# Minibinder variants against an acetyltransferase family protein from Sporomusa

The binder covered a stretch of β-sheet on the target, an acetyltransferase family protein from Sporomusa, together with the helices and loops around it. This surface mixed aliphatic and aromatic side chains with hydroxyl groups, amides and arginines.

Target sequence: MYFCREISEADLGALPDLAAELGYKVTIEEIKETVSCLENDETNKLFIAETEDKMVIGWVHVSIYSTLITKKTAIVLGLVVSSDYRKAGIGRMLMEKAELWAQAKGCLGIRLYSNITRTEAHQFYHRLGYEETANSLLLQKCLDNKPSVLFHK

Starting binder, 78 residues: SEDEELLRKANEAIALGKKAIKEGNMLGLIIQLKKLVILADIYYYRWRKTGEKKYKEMLEKILEMIDEISDAFEERSS

A model of the two together, with the target as the first chain:
Amino acid sequence: MYFCREISEADLGALPDLAAELGYKVTIEEIKETVSCLENDETNKLFIAETEDKMVIGWVHVSIYSTLITKKTAIVLGLVVSSDYRKAGIGRMLMEKAELWAQAKGCLGIRLYSNITRTEAHQFYHRLGYEETANSLLLQKCLDNKPSVLFHK
Amino acid sequence: SEDEELLRKANEAIALGKKAIKEGNMLGLIIQLKKLVILADIYYYRWRKTGEKKYKEMLEKILEMIDEISDAFEERSS
Repeated sequence: MYFCREISEADLGALPDLAAELGYKVTIEEIKETVSCLENDETNKLFIAETEDKMVIGWVHVSIYSTLITKKTAIVLGLVVSSDYRKAGIGRMLMEKAELWAQAKGCLGIRLYSNITRTEAHQFYHRLGYEETANSLLLQKCLDNKPSVLFHK
Repeated sequence: SEDEELLRKANEAIALGKKAIKEGNMLGLIIQLKKLVILADIYYYRWRKTGEKKYKEMLEKILEMIDEISDAFEERSS
């Protein structure tokens, strides 16, 4: 059984190994700096996935932005799942947590950029209800039935 | 002008994104990715509104950089 929750100080020791799965060699000190930077900004939120034994097996980083032409929108900036736990629904659980957070913050939609050559990731997001936009790299999902689509206007 | 300032911000974010990739700087990648997302929205809107080629050309550079940063996050997770 797996759980998803906000990141806490006790989780930071597990993150270097997960970052290494992205190809980044980061120290615990660099992770602490990054998380501190992100957590001091209310437009950022980090969620982790954990096992019953409290082992951290993934995270999602979601952020909020607005522009003069884009109403309040969430953007997923990173999604990592331990290779040992893929296909167990962890990515879905993390994305659903990010979506609920974005909706609670009043975001009209949630977006992400997915490299089109990564067919499995793209199919994963489609199964979660994300749709392509006119920007072929940008996927989005409406959170309140009023689409806020940059590439429609 | 506003166009010149926007262009400066876009070129800076691209350059800093390239530097962060070269250095393996995870925080730098995250920071520039968010800036590039915002800039892509702005340049796309201007291109759709005006049809001017200069906005499309810069949008393509921004999207290429976003793609490169996203690859760094996704490819290495395997």

The binder met the target through its second and third helices and its C-terminal loop. Each variant was made by editing the template, meaning the best binder up to that point. All structures were computer models, and the effects on binding were predicted from them rather than measured.

1. Leu29→Gln was, in sum, a predicted improvement. In the binder's second helix, leucine had rested against target Tyr24. Glutamine kept that contact and added a hydrogen bond to the same residue. Tyrosine offers a hydroxyl as well as a ring, and an amide able to make use of both probably explained the gain. This variant became the template.

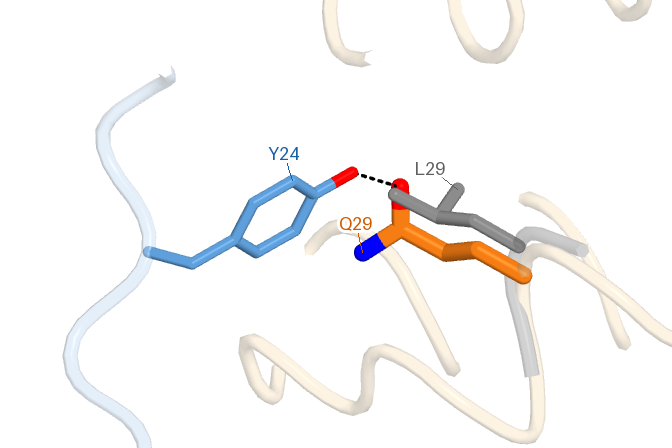
Leu29→Gln beside target Tyr24, with the old side chain in gray, the new one in orange and the target in blue. Throughout, dashed lines are the polar contacts of just the one model drawn; only those that persist from model to model count as bonds in the text.

2. Glu75→Lys with Arg76→Leu was predicted to stabilize the complex. In the binder's C-terminal loop, Lys75 kept a backbone hydrogen bond with target Leu79, added another with Val81, and lay against Leu22 and Val80. Binder Arg76 had bonded through its backbone to target Arg86, a role that passed to binder Ser77. The new leucine settled among target Leu79, Val81, Phe124 and Tyr125, a hydrophobic cluster that plausibly suited it. Neither edit was tested alone, and both were carried forward.

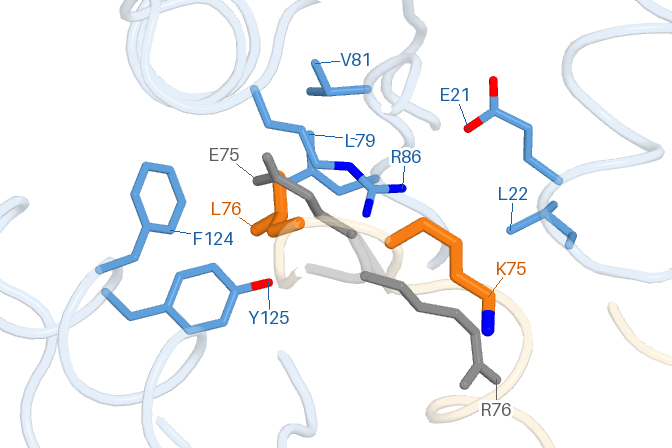
Glu75→Lys and Arg76→Leu with target Glu21, Leu22, Leu79, Val81, Arg86, Phe124 and Tyr125.

3. Met26→Ala with Ser78→Asp was classed as reducing predicted affinity. Met26, in the binder's second helix, had touched target Tyr24 and Thr34, whereas alanine made no lasting contact. At the binder's C-terminus, serine had only grazed target Arg86, and aspartate was similarly peripheral near Lys87, Glu120, Phe124 and Arg127. Binder Leu27 and Ser77 also lost their respective contacts with target Cys37 and Arg86. Reduced nonpolar packing was a likely cost, and the template was retained.

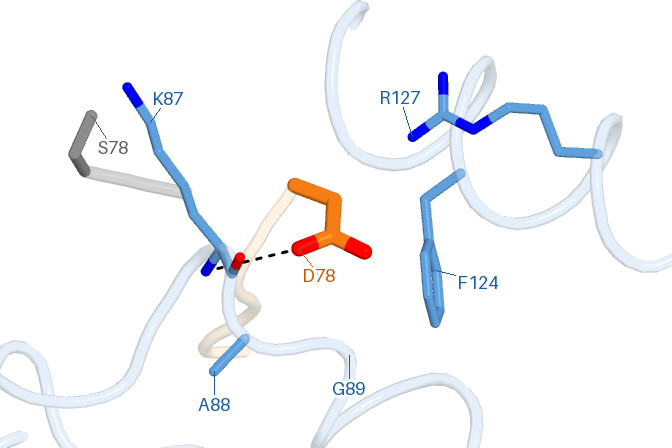
Ser78→Asp near target Lys87, Phe124 and Arg127, with the old binder laid onto the new pose.

4. With Ile42→Met and Tyr45→Arg, the binder's predicted hold on the target loosened greatly. Both positions lay in the second helix, facing a target loop. Methionine exchanged a faint contact with target Ile69 for packing on Thr67, while arginine kept tyrosine's contact with Ile69 and bonded to Thr70. However, binder Asp41 lost its hydrogen bond to target Tyr65, as did binder Ser77 to target Arg86. Those losses may have outweighed the gains, and neither edit was kept.

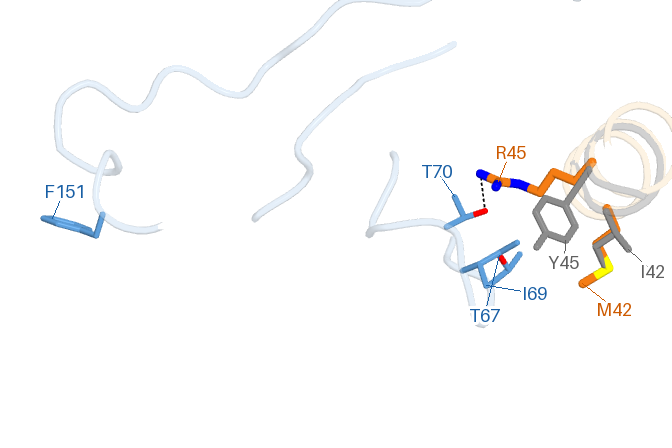
Ile42→Met and Tyr45→Arg with target Thr67, Ile69, Thr70 and Phe151.

5. Prediction placed Lys34→Glu with Leu63→Phe far below the template. Lys34, in the binder's second helix, had hydrogen-bonded to target Thr43, Ser63 and the backbone of Ile64. Leu63, in its third helix, had lain against target Tyr113, Asn135 and Leu137. The variant could not be positioned reliably, so its contacts were unknown. Glutamate cannot replace lysine as a hydrogen-bond donor, and phenylalanine may have been too bulky. Both edits were dropped.

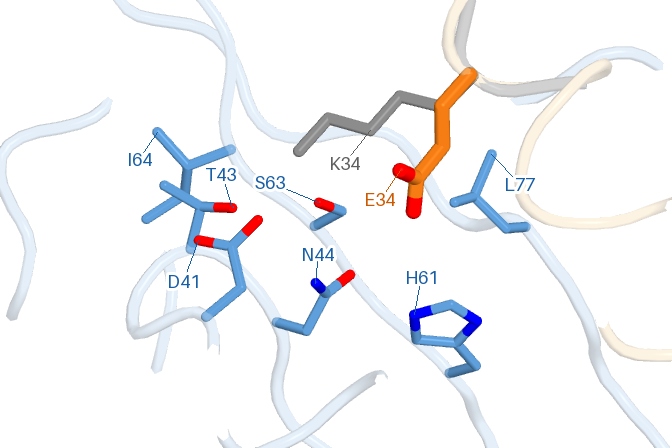
Lys34→Glu near target Thr43, Ser63, Ile64 and Leu77, with the variant laid onto the earlier design's pose.

6. Asp41→Thr with Ser77→Glu amounted to a large predicted setback. From the second helix, binder Asp41 had formed hydrogen bonds to target Tyr65 and Thr70 and a salt bridge with Arg111. In the terminal loop, binder Ser77 had bonded through its backbone to target Arg86 and touched Glu120. No dependable bound arrangement emerged. Removing a well-paired carboxylate could have been responsible, as could adding one near target Glu120. The template stood.

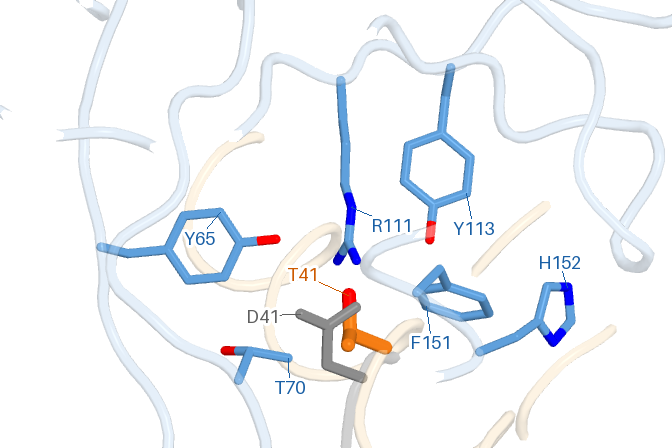
Asp41→Thr with target Tyr65, Thr70, Arg111 and Tyr113.

7. Tyr45→Val with Asp67→Met left the predicted stability of the complex about unchanged. Valine, in the second helix, preserved the contact with target Ile69 and added Phe151. In the third helix, methionine gave up aspartate's hydrogen bond to target Asn115 and salt bridge with Arg118, and lay across Tyr113, Asn115 and Leu137. Binder Asp71 picked up hydrogen bonds to target Asn115 and Arg118, so gains and losses may have balanced. The edits were not adopted.

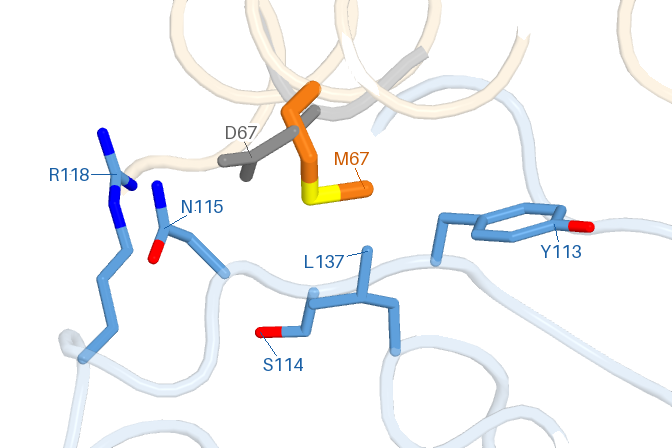
Asp67→Met with target Tyr113, Asn115, Arg118 and Leu137.

8. Tyr44→Glu with Asp67→Leu was classed as enhancing predicted affinity. Binder Tyr44, in the second helix, had leaned on target Phe151, while glutamate only skimmed Asn135. Leucine shed aspartate's polar bonds but stayed against target Asn115 and Leu137, and binder Asp71 again bonded to target Asn115 and Arg118. A nonpolar side chain plausibly suited target Leu137, but methionine had accompanied a similar rearrangement without net benefit, so the credit could not be assigned. Both edits entered the template.

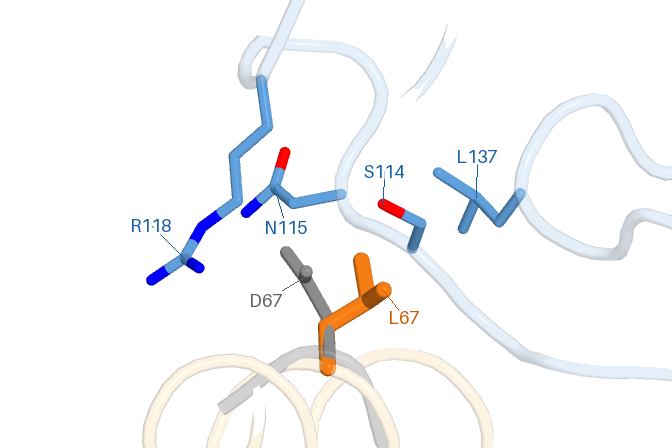
Asp67→Leu with target Ser114, Asn115, Arg118 and Leu137.

9. With Val37→Tyr and Ser70→Ile, the modelled hold on the target loosened. Val37, in the binder's second helix, had fitted among target Tyr65, Ile75 and Tyr113. The new tyrosine left target Tyr65, reached Leu77 and Leu112, and bonded to the backbone of Tyr113, which the new third-helix isoleucine also touched. Meanwhile, binder Phe73 and Lys75 lost their backbone hydrogen bonds with target Leu79, suggesting that the added bulk displaced the binder's C-terminal end. The template was unchanged.

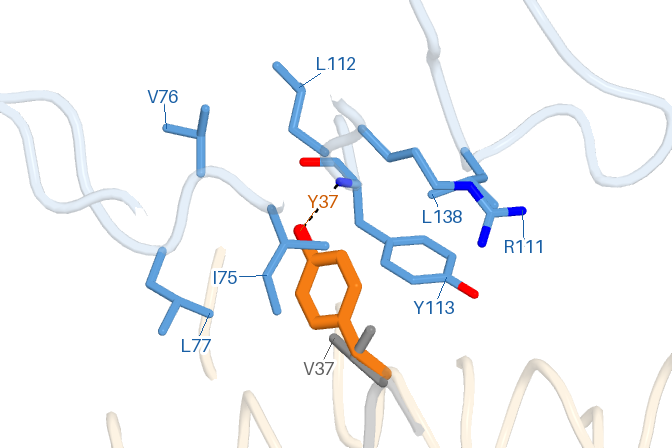
Val37→Tyr among target Ile75, Leu77, Leu112 and Tyr113.

10. Leu27→Ala with Gln29→Arg ranked below the template in the predictions. Both edits were in the second helix. Arginine reproduced glutamine's hydrogen bond and packing with target Tyr24, while alanine kept leucine's contact with target Thr34 but lost Cys37. Distant contacts lapsed too, including that of binder Leu76 with target Tyr125. The shorter side chain at binder position 27 was a plausible cause, though arginine could not be excluded. Neither edit was retained.

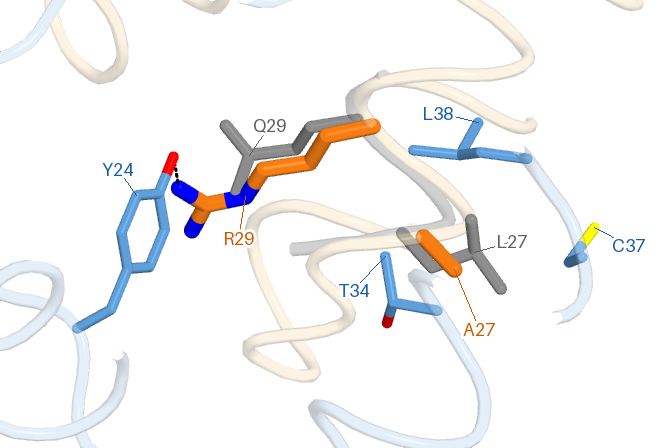
Leu27→Ala and Gln29→Arg with target Tyr24, Thr34, Cys37 and Leu38.

11. Ser70→Val came out as a predicted setback. Serine, in the binder's third helix, had scarcely reached target Tyr113, and valine packed against it. That added contact did not explain the result. A β-branched side chain may have fitted poorly at this helical position, which would also agree with the isoleucine in variant 9. Serine stayed in the template.

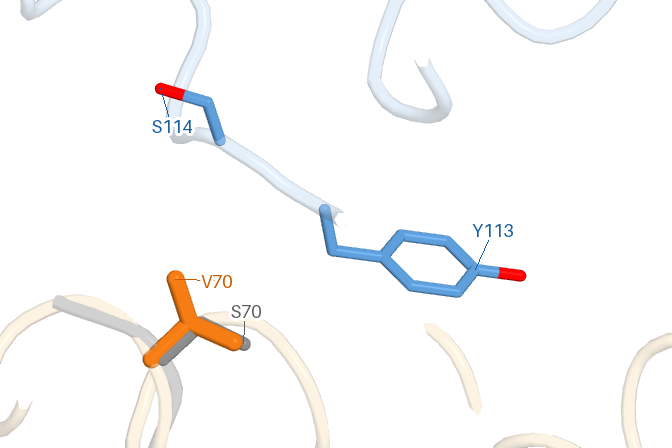
Ser70→Val beside target Tyr113 and Ser114.

12. Asp41→Glu with Ile42→Arg was predicted to destabilize the complex. In the second helix, glutamate made the same bonds as aspartate to target Tyr65, Thr70 and Arg111. Isoleucine had brushed target Ile69, and arginine found no consistent partner. So small a change in contacts left the cause unclear. The longer acid may have been strained, or the neighboring positive charge may have competed for it. The pair was set aside.

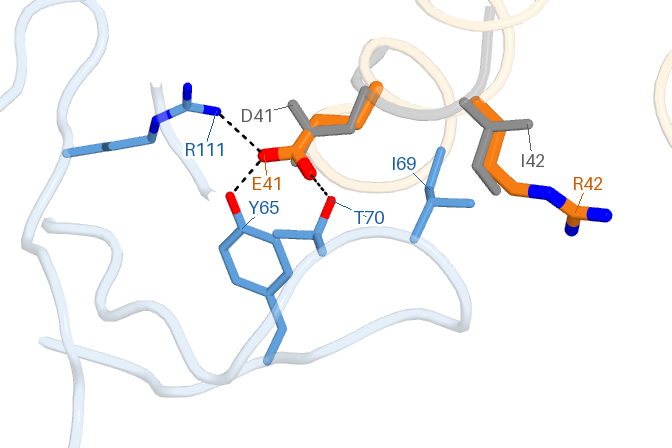
Asp41→Glu and Ile42→Arg with target Tyr65, Ile69, Thr70 and Arg111.

13. Lys34→Leu with Ser77→Thr was classed as lowering computed affinity. Leucine, in the second helix, could not make lysine's hydrogen bonds to target Thr43, Ser63 and Ile64, and had only marginal contact with Ser63, Ile75 and Leu77. In the terminal loop, threonine stayed against target Glu120 but lost the backbone bond to Arg86. Polar bonds were apparently surrendered with little packing in return, and the template was kept.

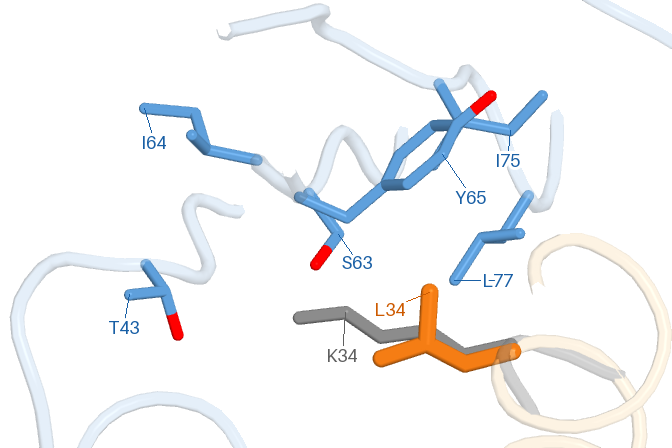
Lys34→Leu with target Thr43, Ser63, Ile64, Ile75 and Leu77.

14. With Leu16→Glu and Ser77→Asn, the predicted hold on the target was essentially unchanged. Position 16, in the binder's first helix, had no persistent target contact with either side chain. In the terminal loop, asparagine rested on target Arg86, replacing serine's backbone bond to that residue and its contact with Glu120. Both positions seemed tolerant of these edits, which were not carried forward.

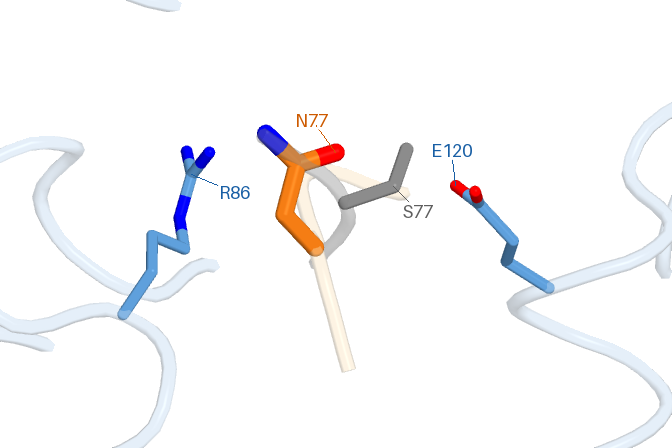
Ser77→Asn with target Arg86 and Glu120.

15. Computation put Gln29→Trp with Val37→Trp far below the template. In the second helix, glutamine had bonded to target Tyr24, and valine had nestled among target Tyr65, Ile75 and Tyr113. The variant had no trustworthy placement from which to read new contacts. Crowding at binder position 37 would be consistent with the tyrosine in variant 9, although either tryptophan could have been responsible. Both were discarded.

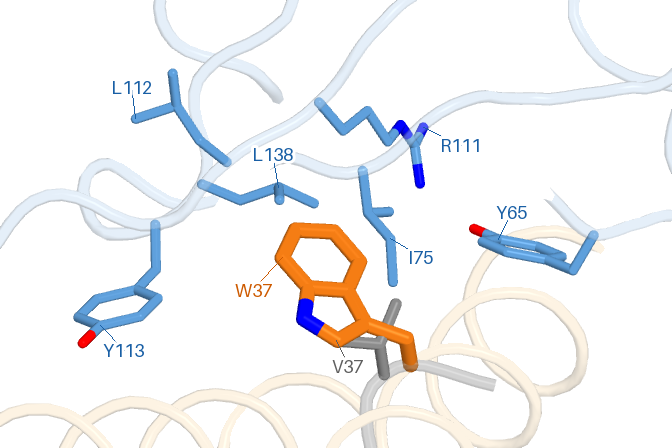
Val37→Trp among target Tyr65, Ile75, Arg111 and Tyr113.

16. Gln29→Thr with Lys34→Thr was a major predicted setback. The two second-helix threonines made only glancing contacts, the first with target Tyr24 and the second with target Leu77. Glutamine's hydrogen bond to target Tyr24 disappeared, along with lysine's to Thr43, Ser63 and Ile64. Threonine is polar, but it was probably too short to reach these partners. The template remained as before.

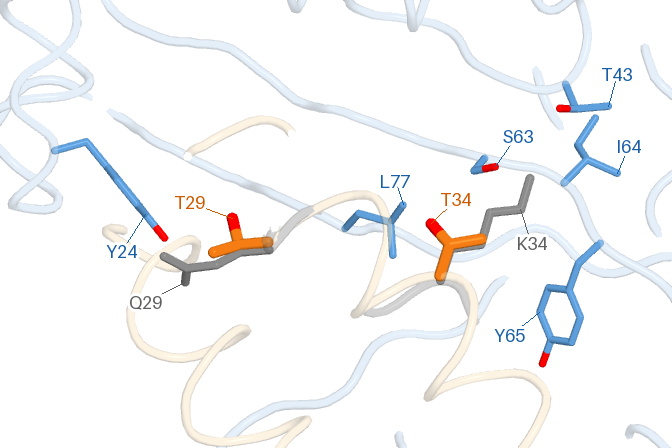
Gln29→Thr and Lys34→Thr with target Tyr24, Thr43, Ser63, Ile64 and Leu77.

17. Tyr45→Leu with Phe73→Tyr strongly destabilized the modelled complex. Leucine, in the second helix, maintained the contact with target Ile69. At the end of the third helix, the new tyrosine kept phenylalanine's packing on target Tyr24 and backbone bond with Leu79, but lost Leu22. Its hydroxyl may have been unwelcome in a largely nonpolar spot, though the contacts hardly accounted for so large an effect. Neither edit was taken up.

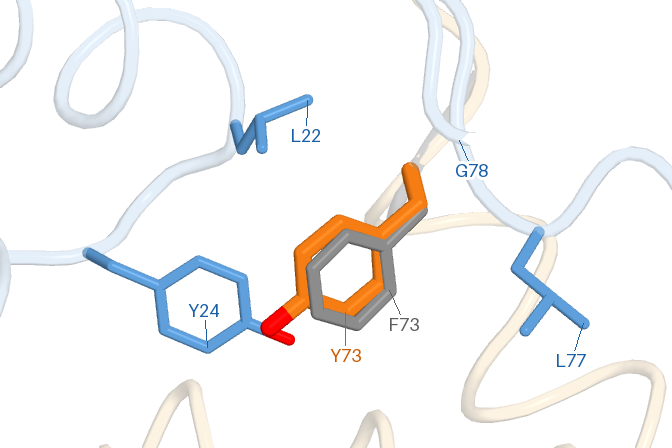
Phe73→Tyr with target Leu22, Tyr24, Leu77 and Gly78.

18. Lys34→Asn with Leu76→Arg was classed as sharply reducing predicted affinity. Asparagine, in the second helix, preserved only the hydrogen bond to target Ser63. In the terminal loop, arginine stayed against target Leu79 and Phe124 and exchanged Tyr125 for Ala121, bringing a charge into a hydrophobic cluster. Binder Asp71 also lost its backbone bond to target Arg118. Both edits plausibly contributed, and the template was retained.

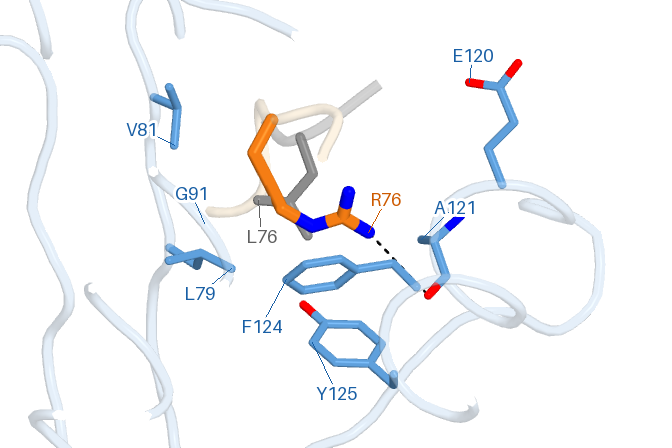
Leu76→Arg among target Leu79, Val81, Ala121, Phe124 and Tyr125.

19. With Met26→Ile and Ala72→Arg, the predicted hold on the target tightened. Isoleucine, in the second helix, kept methionine's contact with target Tyr24 and added Val26. In the third helix, alanine had hardly reached target Leu22 and Tyr24, whereas the longer arginine lay against Tyr24. Fuller coverage of this target loop was the likely benefit, though the share of each edit was unknown. Both were kept.

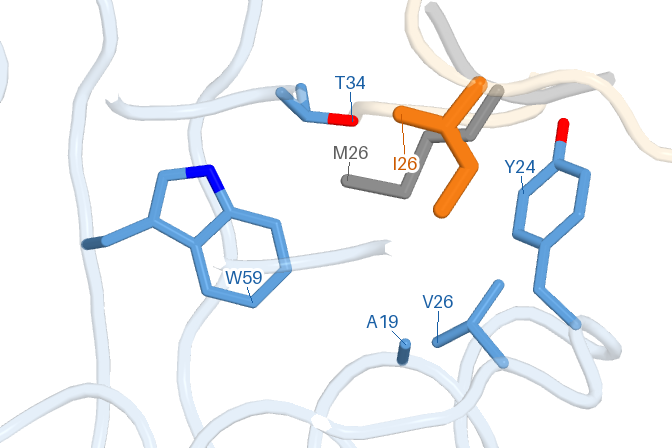
Met26→Ile with target Ala19, Tyr24, Val26, Thr34 and Trp59.

Variant 19 was the best design overall. It ranked far above the start in the predictions, and its interface was modelled with confidence. It carried Met26→Ile, Leu29→Gln, Tyr44→Glu, Asp67→Leu, Ala72→Arg, Glu75→Lys and Arg76→Leu.

Final binder: SEDEELLRKANEAIALGKKAIKEGNILGQIIQLKKLVILADIYEYRWRKTGEKKYKEMLEKILEMILEISDRFEKLSS

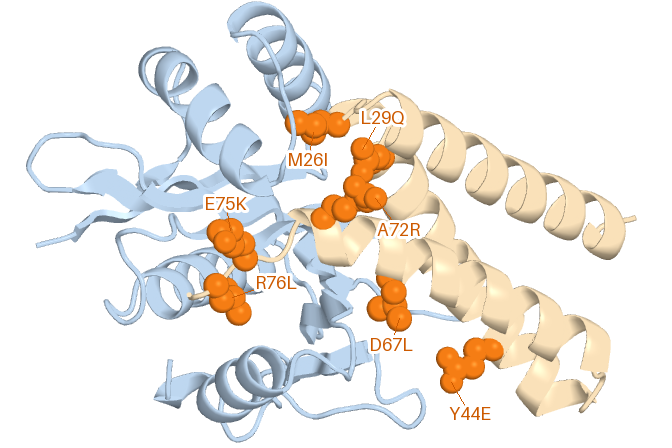
The whole final complex, with the target in pale blue, the binder in pale orange and the side chains that differ from the start as orange spheres.

Against this target, the predictions favored a second helix with well-matched polar side chains. Binder Gln29 bonded to target Tyr24, binder Lys34 reached target Thr43, Ser63 and Ile64, and binder Asp41 paired with target Tyr65, Thr70 and Arg111. Around these, the preferred binder had a compact valine at 37 against the sheet and sizeable aliphatic side chains at 26 and 27.

Farther along the binder, the predictions favored leucines at 63 and 67, a small serine at 70, and Asp71 engaging target Asn115 and Arg118. Binder Arg72 and Phe73 covered target Tyr24, the backbone of binder Lys75 paired with target Leu79 and Val81, and binder Leu76 supplied a hydrophobic partner for target Leu79, Phe124 and Tyr125.

The predictions disfavored variants that replaced binder Lys34 or Asp41, put large aromatics at 37 or β-branched residues at 70, cut 26 or 27 back to alanine, or introduced a longer side chain at 42, a hydroxyl at 73 or arginine at 76. Only Leu29→Gln and Ser70→Val were tested alone, so the other preferences remained inferences from paired edits and modelled contacts.